Fitting a nanobody to a charged, helical face of VapC

A surface that mixes charges with greasy side chains poses an awkward problem: a binder has to cover the hydrocarbon without stripping water from charged groups and leaving them unpaired. The target here was such a surface, on the ribonuclease VapC from an unclassified Chloroflexota bacterium, and the binder was a nanobody. All complexes were computer models, and the binding outcomes were predicted from them rather than measured.

Target sequence: MSRVFVDTSALLALLDRADPRHEPARAAFETLADSELMTHGYVVAETIAVTRRRLGVEGVITLLDDILPVIDVAPVEPAMHVKAQALYRESLSSGTSFVDRVSLAVIERDGITSALALDPDLAGPGLTLLPPP

Starting nanobody: QVQLVESGGGLVQAGGSLRLSCVVSGSISSPPNNGWYRQAPGKQRELVAAISSVGSTYYVDSVKGRFTISKDNAKKTVYLQMNSLKPEDTADYFCNLRAILYSDLDVWGQGTQVTVSS

The predicted pose of the binder on its target:
């Protein structure tokens, strides 16, 4: 059973029917119904905030009650937060967000080789993005 | 082919009560989120109350304490109990059913009119 990291970009595309990548994201989630999905608390916080702003209460209800229960949400430990913050500070000219720095750290720590993500900033050696770009 | 049929609307005096029903027909593979929306003439449709797939409820501030959403899974029916009705509650009321993760459903009923006279 493979573990798959879930990024904010994939969750937002799944939630928003008007997103042109909605159907590819939905299909990727459906294909992975038997996989172990995981993410971290900063992705959750980011997704809730953006969903509330873009889709309102209806979107947040769907996220909290239908989607998050099938995803294993790991807390971000203090040591991981500090490491990610230092990497972010060192690369401010990069477009890579702080949440993505935490995500990359989790992916590395857990040896994850697949991610539900539509953001190319997560692409890298040894990580397959779903749906394919 | 999931279909929703609302009923229970009508004319009622302010302070009165109505119970709206939304009967769901067709097969649904997982528990959906259900909502009641309303639309007054010349206004946009707005969420009034919601009940999630796990039974959690939400109410817009203007109806909180007066309206109650519930569902009966055996009867495949979603209810909106509307108490202490005000003229401002006058609108067409619509039932909605949504399921995203394992289904791609966003289904609306045809609506039922509620008119609250002063």

Residues are numbered sequentially along each chain, not by an antibody scheme. Every edit was made to the nanobody, starting from the best design so far, the incumbent.

1. Predicted affinity following Y58S turned out far lower. Tyr58, in CDR2, had rested against the target's Val57 and Ile61, and with serine the model found no convincing way to dock. Serine was probably too small and polar to cover those branched hydrocarbons. The starting design remained the incumbent.

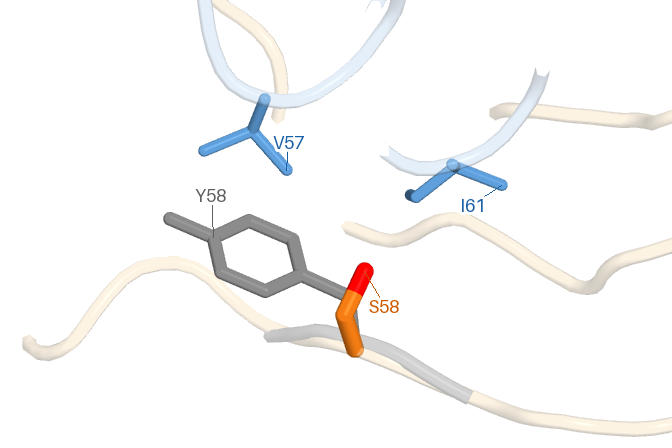
Y58S overlaid on the earlier pose near target Val57 and Ile61, with the old side chain gray, the new one orange and target residues blue. Here and below, any dashes link polar atoms that lie close in one sampled model; the text counts only contacts that most of the models share.

2. The way I read the prediction, D104G was a large loss for binding. Asp104, in CDR3, had formed a salt bridge with the target's Arg17 and leaned against Arg26, despite the like charge of Glu23 nearby. The glycine variant had no reliable pose. Between those arginines, the carboxylate seemed worth any repulsion it incurred.

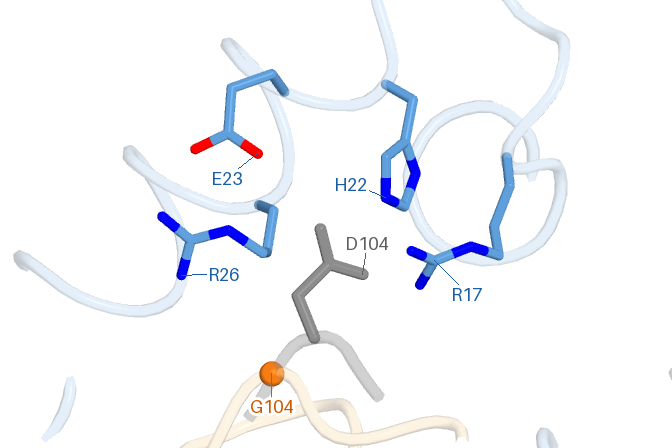
D104G beside target Arg17, His22, Glu23 and Arg26.

3. In the S52H+D104Q variant, the modelled bond with the target was much weaker than in the incumbent. Ser52, in CDR2, had hydrogen-bonded to the target's Asp65. Histidine added bulk there, while glutamine removed the charge that paired with Arg17. No trustworthy pose emerged, and either edit could have been responsible.

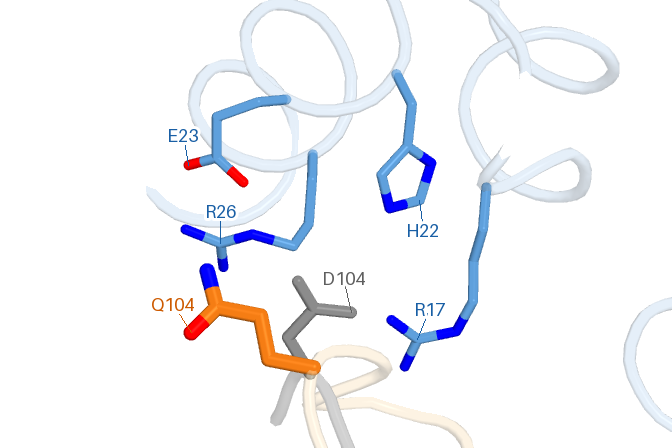
D104Q overlaid on the earlier pose near target Arg17, His22, Glu23 and Arg26.

4. For P32Y+G35M, predicted binding was higher, and this design became the incumbent. Both edits lay in CDR1. Position 32 had no consistent target contact as proline or tyrosine, whereas Met35 reached the target's Glu58, which glycine had not. The binder's Ile100 also picked up target Leu15. Methionine may have filled a gap, or replacing proline may have reshaped the loop, but the credit could not be divided.

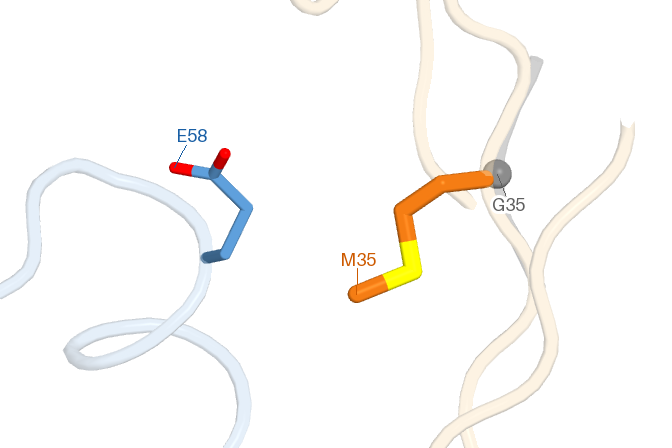
G35M next to target Glu58.

5. For Y58D, the computed direction of binding was downward. In the incumbent, Tyr58 lay against the target's Val57, while aspartate touched Ile61 instead. As with serine, a short polar group was presumably a poor cover for this greasy spot, and a negative charge may have been unwelcome so near the target's acids.

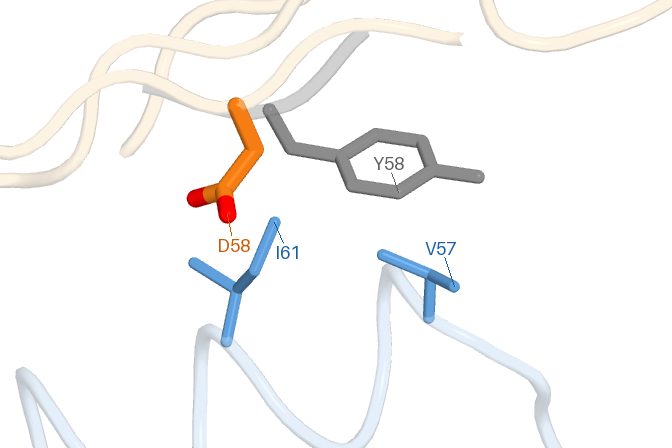
Y58D with target Val57 and Ile61.

6. Predicted affinity following N33A+R98Y came out lower. The binder's Asn33, in CDR1, had hydrogen-bonded to target Thr62 and Asp66, but alanine only grazed Asp66. In CDR3, Arg98 had lain against target Glu58, whereas tyrosine met Arg17, and Ile100 gained a contact with target His22. Losing the amide and losing a positive charge beside an acid were both plausible costs.

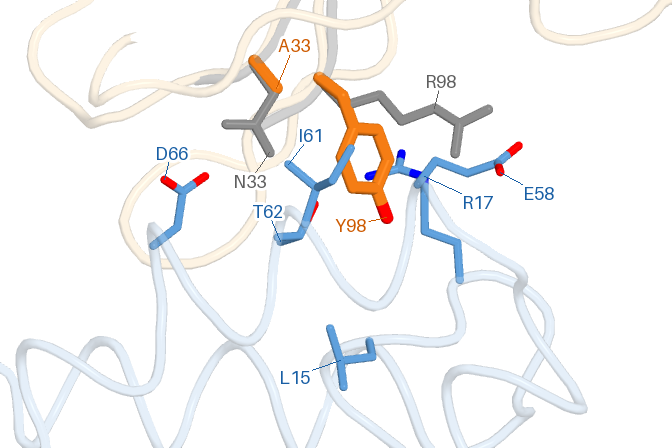
R98Y and N33A among target Leu15, Arg17, Glu58, Ile61, Thr62 and Asp66.

7. As I read the model, L101V was a heavy loss for binding. Leu101, in CDR3, had nestled against the target's Phe29 and Val70, and valine met Ile67 instead. Valine is also hydrophobic, but it is a carbon shorter and branches close to the backbone, so it probably lacked the reach.

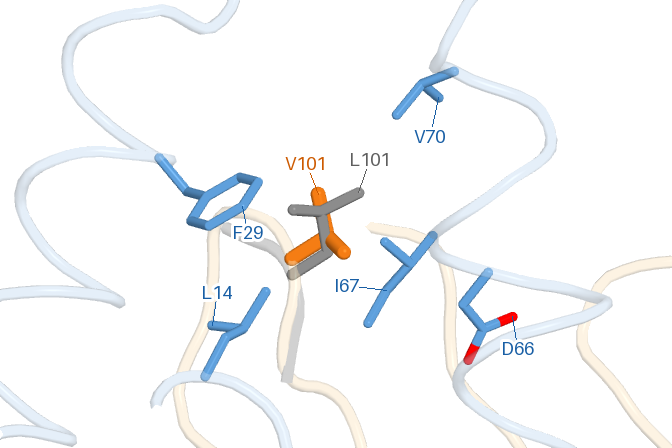
L101V among target Leu14, Phe29, Asp66, Ile67 and Val70.

8. In the I100V variant, the predicted bond with the target was stronger, making it the new incumbent. This CDR3 residue kept its contacts with target Leu14 and Thr62 and gave up Leu15. The binder's Leu47 also lost target Val57, and Arg98 lost Glu58. Contacts alone did not explain the gain, though shedding a carbon may have eased a tight fit.

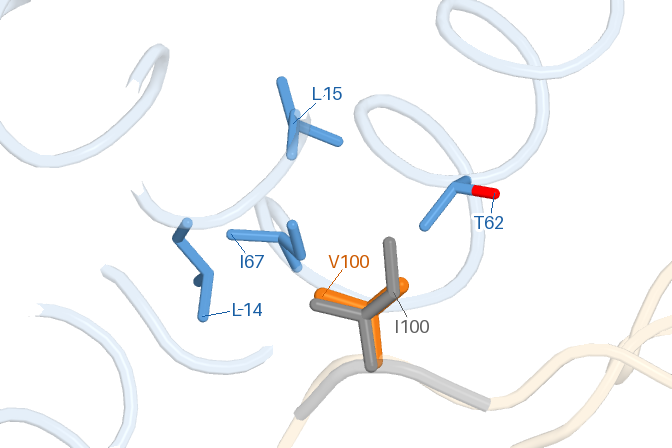
I100V with target Leu14, Leu15, Thr62 and Ile67.

9. For Y102F, computed binding was far lower. Both rings sat against the target's Ala33 from this CDR3 position, so the contacts offered no explanation. The only chemical difference was the hydroxyl, which suggested that a polar tip mattered here, although tyrosine had shown no hydrogen bond to the target.

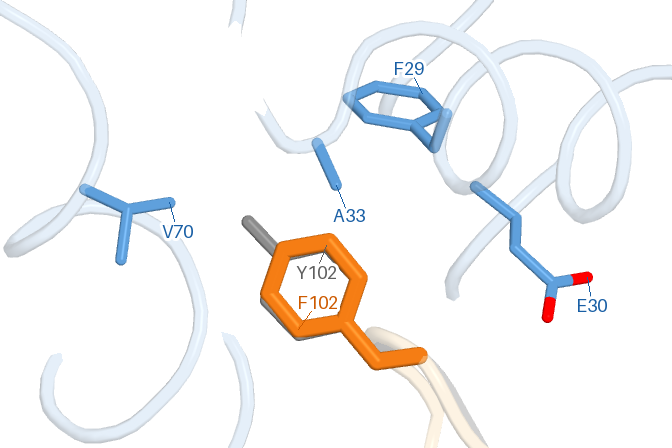
Y102F near target Phe29, Glu30, Ala33 and Val70.

10. D104W sent predicted binding sharply downward. Tryptophan lay against the target's Arg17 and His22, but gave up aspartate's salt bridge to Arg17, hydrogen bond to His22 and contact with Arg26. The binder's Val100 traded target Leu14 for Ile67, Asp106 lost Arg17, and Ser53 gained a hydrogen bond to the backbone of target Asp65. A large ring apparently could not stand in for the charge.

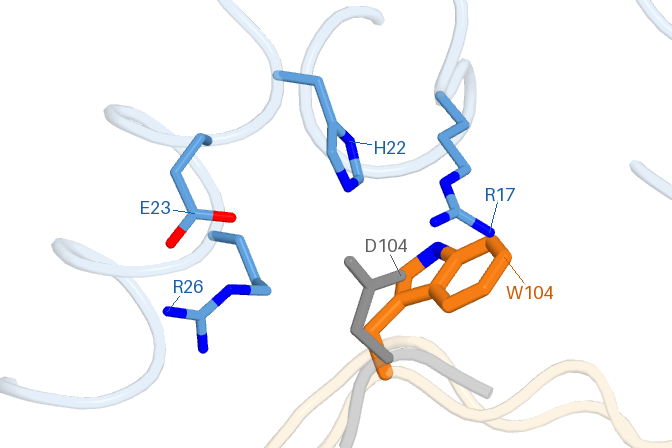
D104W beside target Arg17, His22, Glu23 and Arg26.

11. Modelled affinity following S30G turned out higher, and this design took over as incumbent. Neither serine nor glycine held a steady target contact from this spot in CDR1. Elsewhere, the framework residues Tyr37 and Leu47 settled against target Glu58 and Val57 respectively, and Val100 added Ile67. I suspect that glycine's backbone freedom let the binder seat itself better.

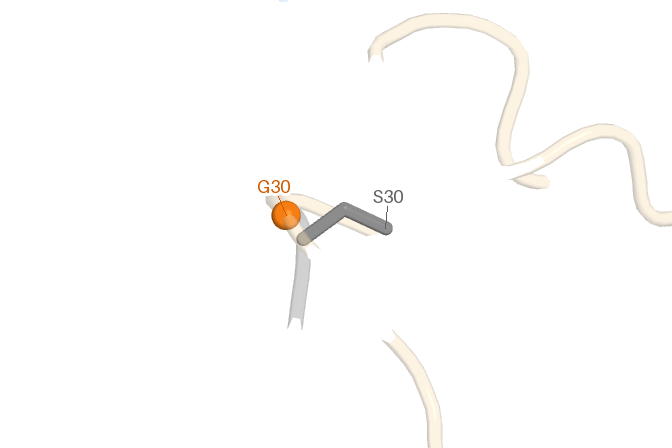
S30G, with no target residue near enough to be drawn.

12. The way I see the prediction, L101V on this newer incumbent was a loss for binding. Leucine's contacts with target Phe29 and Val70 again disappeared, and this time valine touched Asp66. The binder's Arg98 gained a salt bridge to target Glu58, which apparently did not make up for the shorter reach.

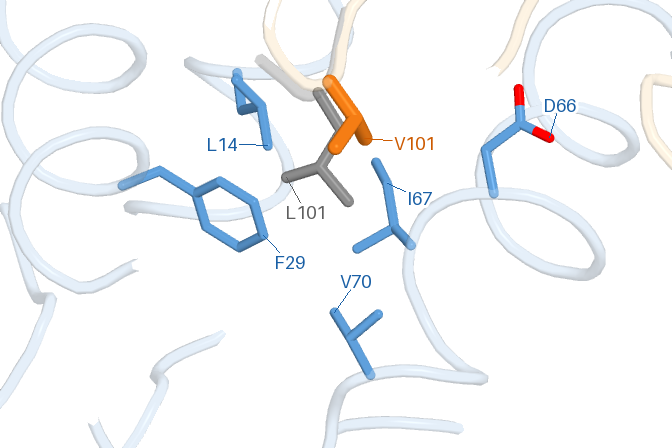
L101V among target Leu14, Phe29, Asp66, Ile67 and Val70.

13. In the Y32K+S52T variant, the computed bond with the target was far weaker than in the incumbent. Lys32, like the tyrosine, merely brushed target Asp66. Thr52 kept the hydrogen bond to Asp65 and added a contact with Ile61, which the binder's Tyr58 now touched too. However, Tyr37 no longer rested against target Glu58, nor Leu47 against Val57. The extra methyl may have tilted the binder, but the lysine could not be ruled out.

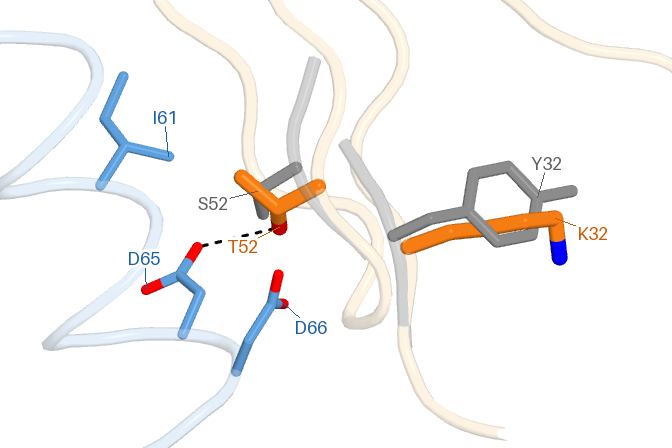
S52T and Y32K near target Ile61, Asp65 and Asp66.

14. For S29F, predicted binding was roughly steady, and the incumbent stayed. The binder's position 29, in CDR1, made no lasting target contact as either serine or phenylalanine. The added ring seemingly had nothing to bury itself against.

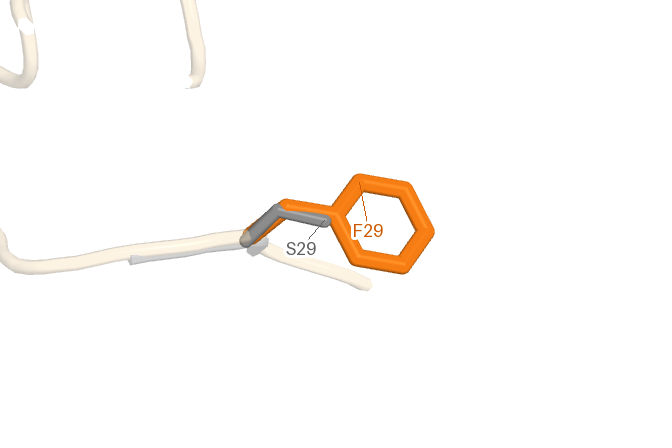
S29F, with no target residue close enough to be drawn.

15. With L101K, the modelled direction of binding was steeply downward. Lysine still touched target Val70 and formed a hydrogen bond to the backbone of Asp66, but it lost Phe29, and the binder's Val100 lost Ile67. Length alone was apparently insufficient, and a charged tip probably suited this hydrophobic patch poorly.

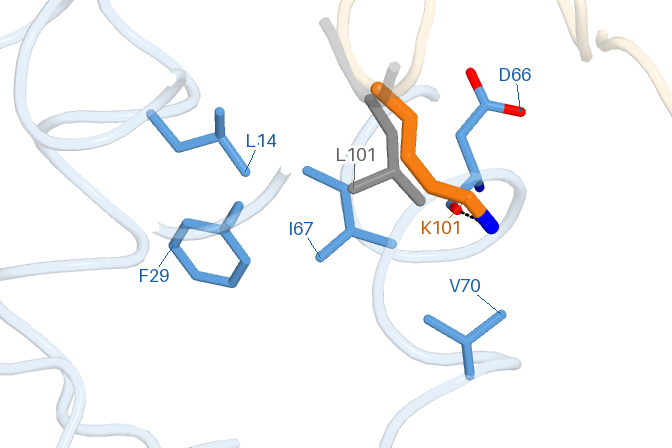
L101K among target Leu14, Phe29, Asp66, Ile67 and Val70.

16. Predicted affinity following Y102Q was about unchanged, so the edit was not kept. Glutamine lost tyrosine's contact with target Ala33 and found no steady replacement. Next door, Leu101 exchanged target Val70 for Ile67 and gained a backbone hydrogen bond to Arg26, which may have compensated. Taken with the phenylalanine result, this hinted that polarity mattered more here than a ring.

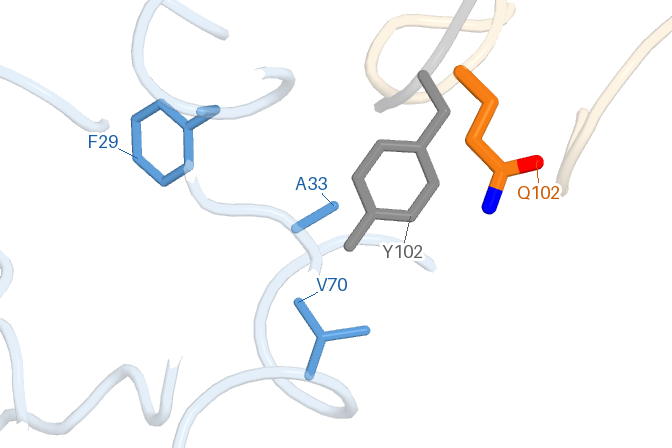
Y102Q near target Phe29, Ala33 and Val70.

17. By my reading of the model, N33S+V100I was a loss for binding. Ser33 kept the hydrogen bond to target Asp66 but not to Thr62, and Ile100 took up Leu15 while dropping Ile67. The binder's Ser53 gained a hydrogen bond to the Asp65 backbone, and Tyr58 gained target Ile61. The result fitted the earlier preference for valine, although the shorter side chain at 33 may also have contributed.

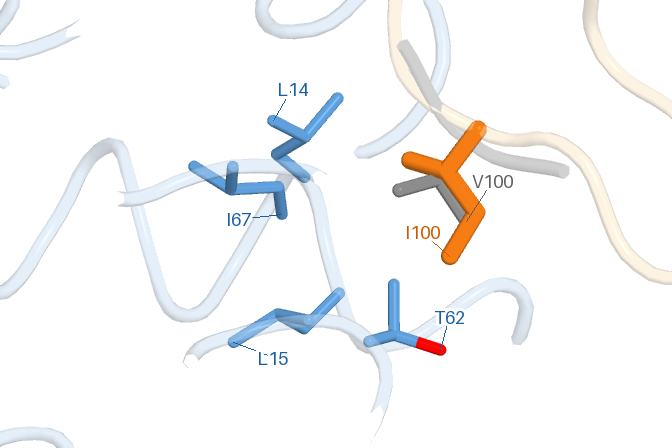
V100I with target Leu14, Leu15, Thr62 and Ile67.

The best overall was design 11, carrying S30G+P32Y+G35M+I100V. It was predicted to bind far better than the start, and its interface was modelled with confidence.

Final nanobody: QVQLVESGGGLVQAGGSLRLSCVVSGSISGPYNNMWYRQAPGKQRELVAAISSVGSTYYVDSVKGRFTISKDNAKKTVYLQMNSLKPEDTADYFCNLRAVLYSDLDVWGQGTQVTVSS

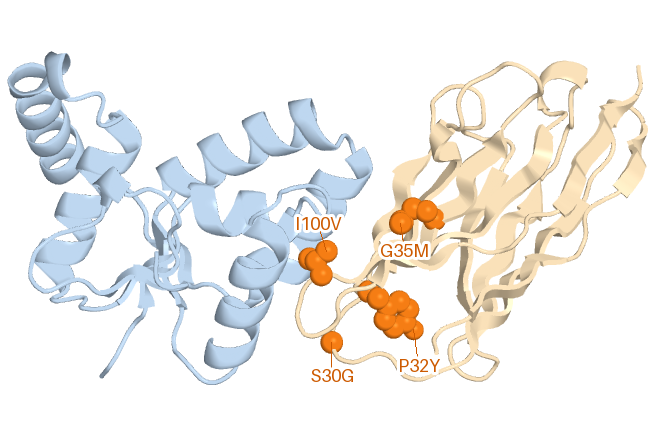
The whole final complex, with the target pale blue, the binder pale orange and side chains that differ from the start as orange spheres.

So what did this target want? The predictions favored a CDR3 with closely sized hydrophobes: Val100 against target Leu14, Thr62 and Ile67, and Leu101 reaching Phe29 and Val70. They favored a small acid at 104, where aspartate finally formed salt bridges with target Arg17 and Arg26 and a hydrogen bond with His22. Position 102 did best with a polar-tipped side chain, tyrosine or glutamine.

Along the target's acidic helix, the favored binder offered hydrogen bonds: Asn33 to Thr62 and Asp66, Ser52 to Asp65, Ser53 to Asp66, and Tyr37 to Glu58. That evidence was softer, since positions 33 and 52 changed only alongside other edits, and 37 and 53 never changed. Tyr58 and Leu47 covered target Val57. In CDR1, the predictions also favored Gly30, probably for its flexibility, and Tyr32 with Met35 as a pair.

They argued against removing the charge at 104, shortening or charging Leu101, enlarging Val100, putting phenylalanine at 102, or replacing Tyr58 with a small polar residue.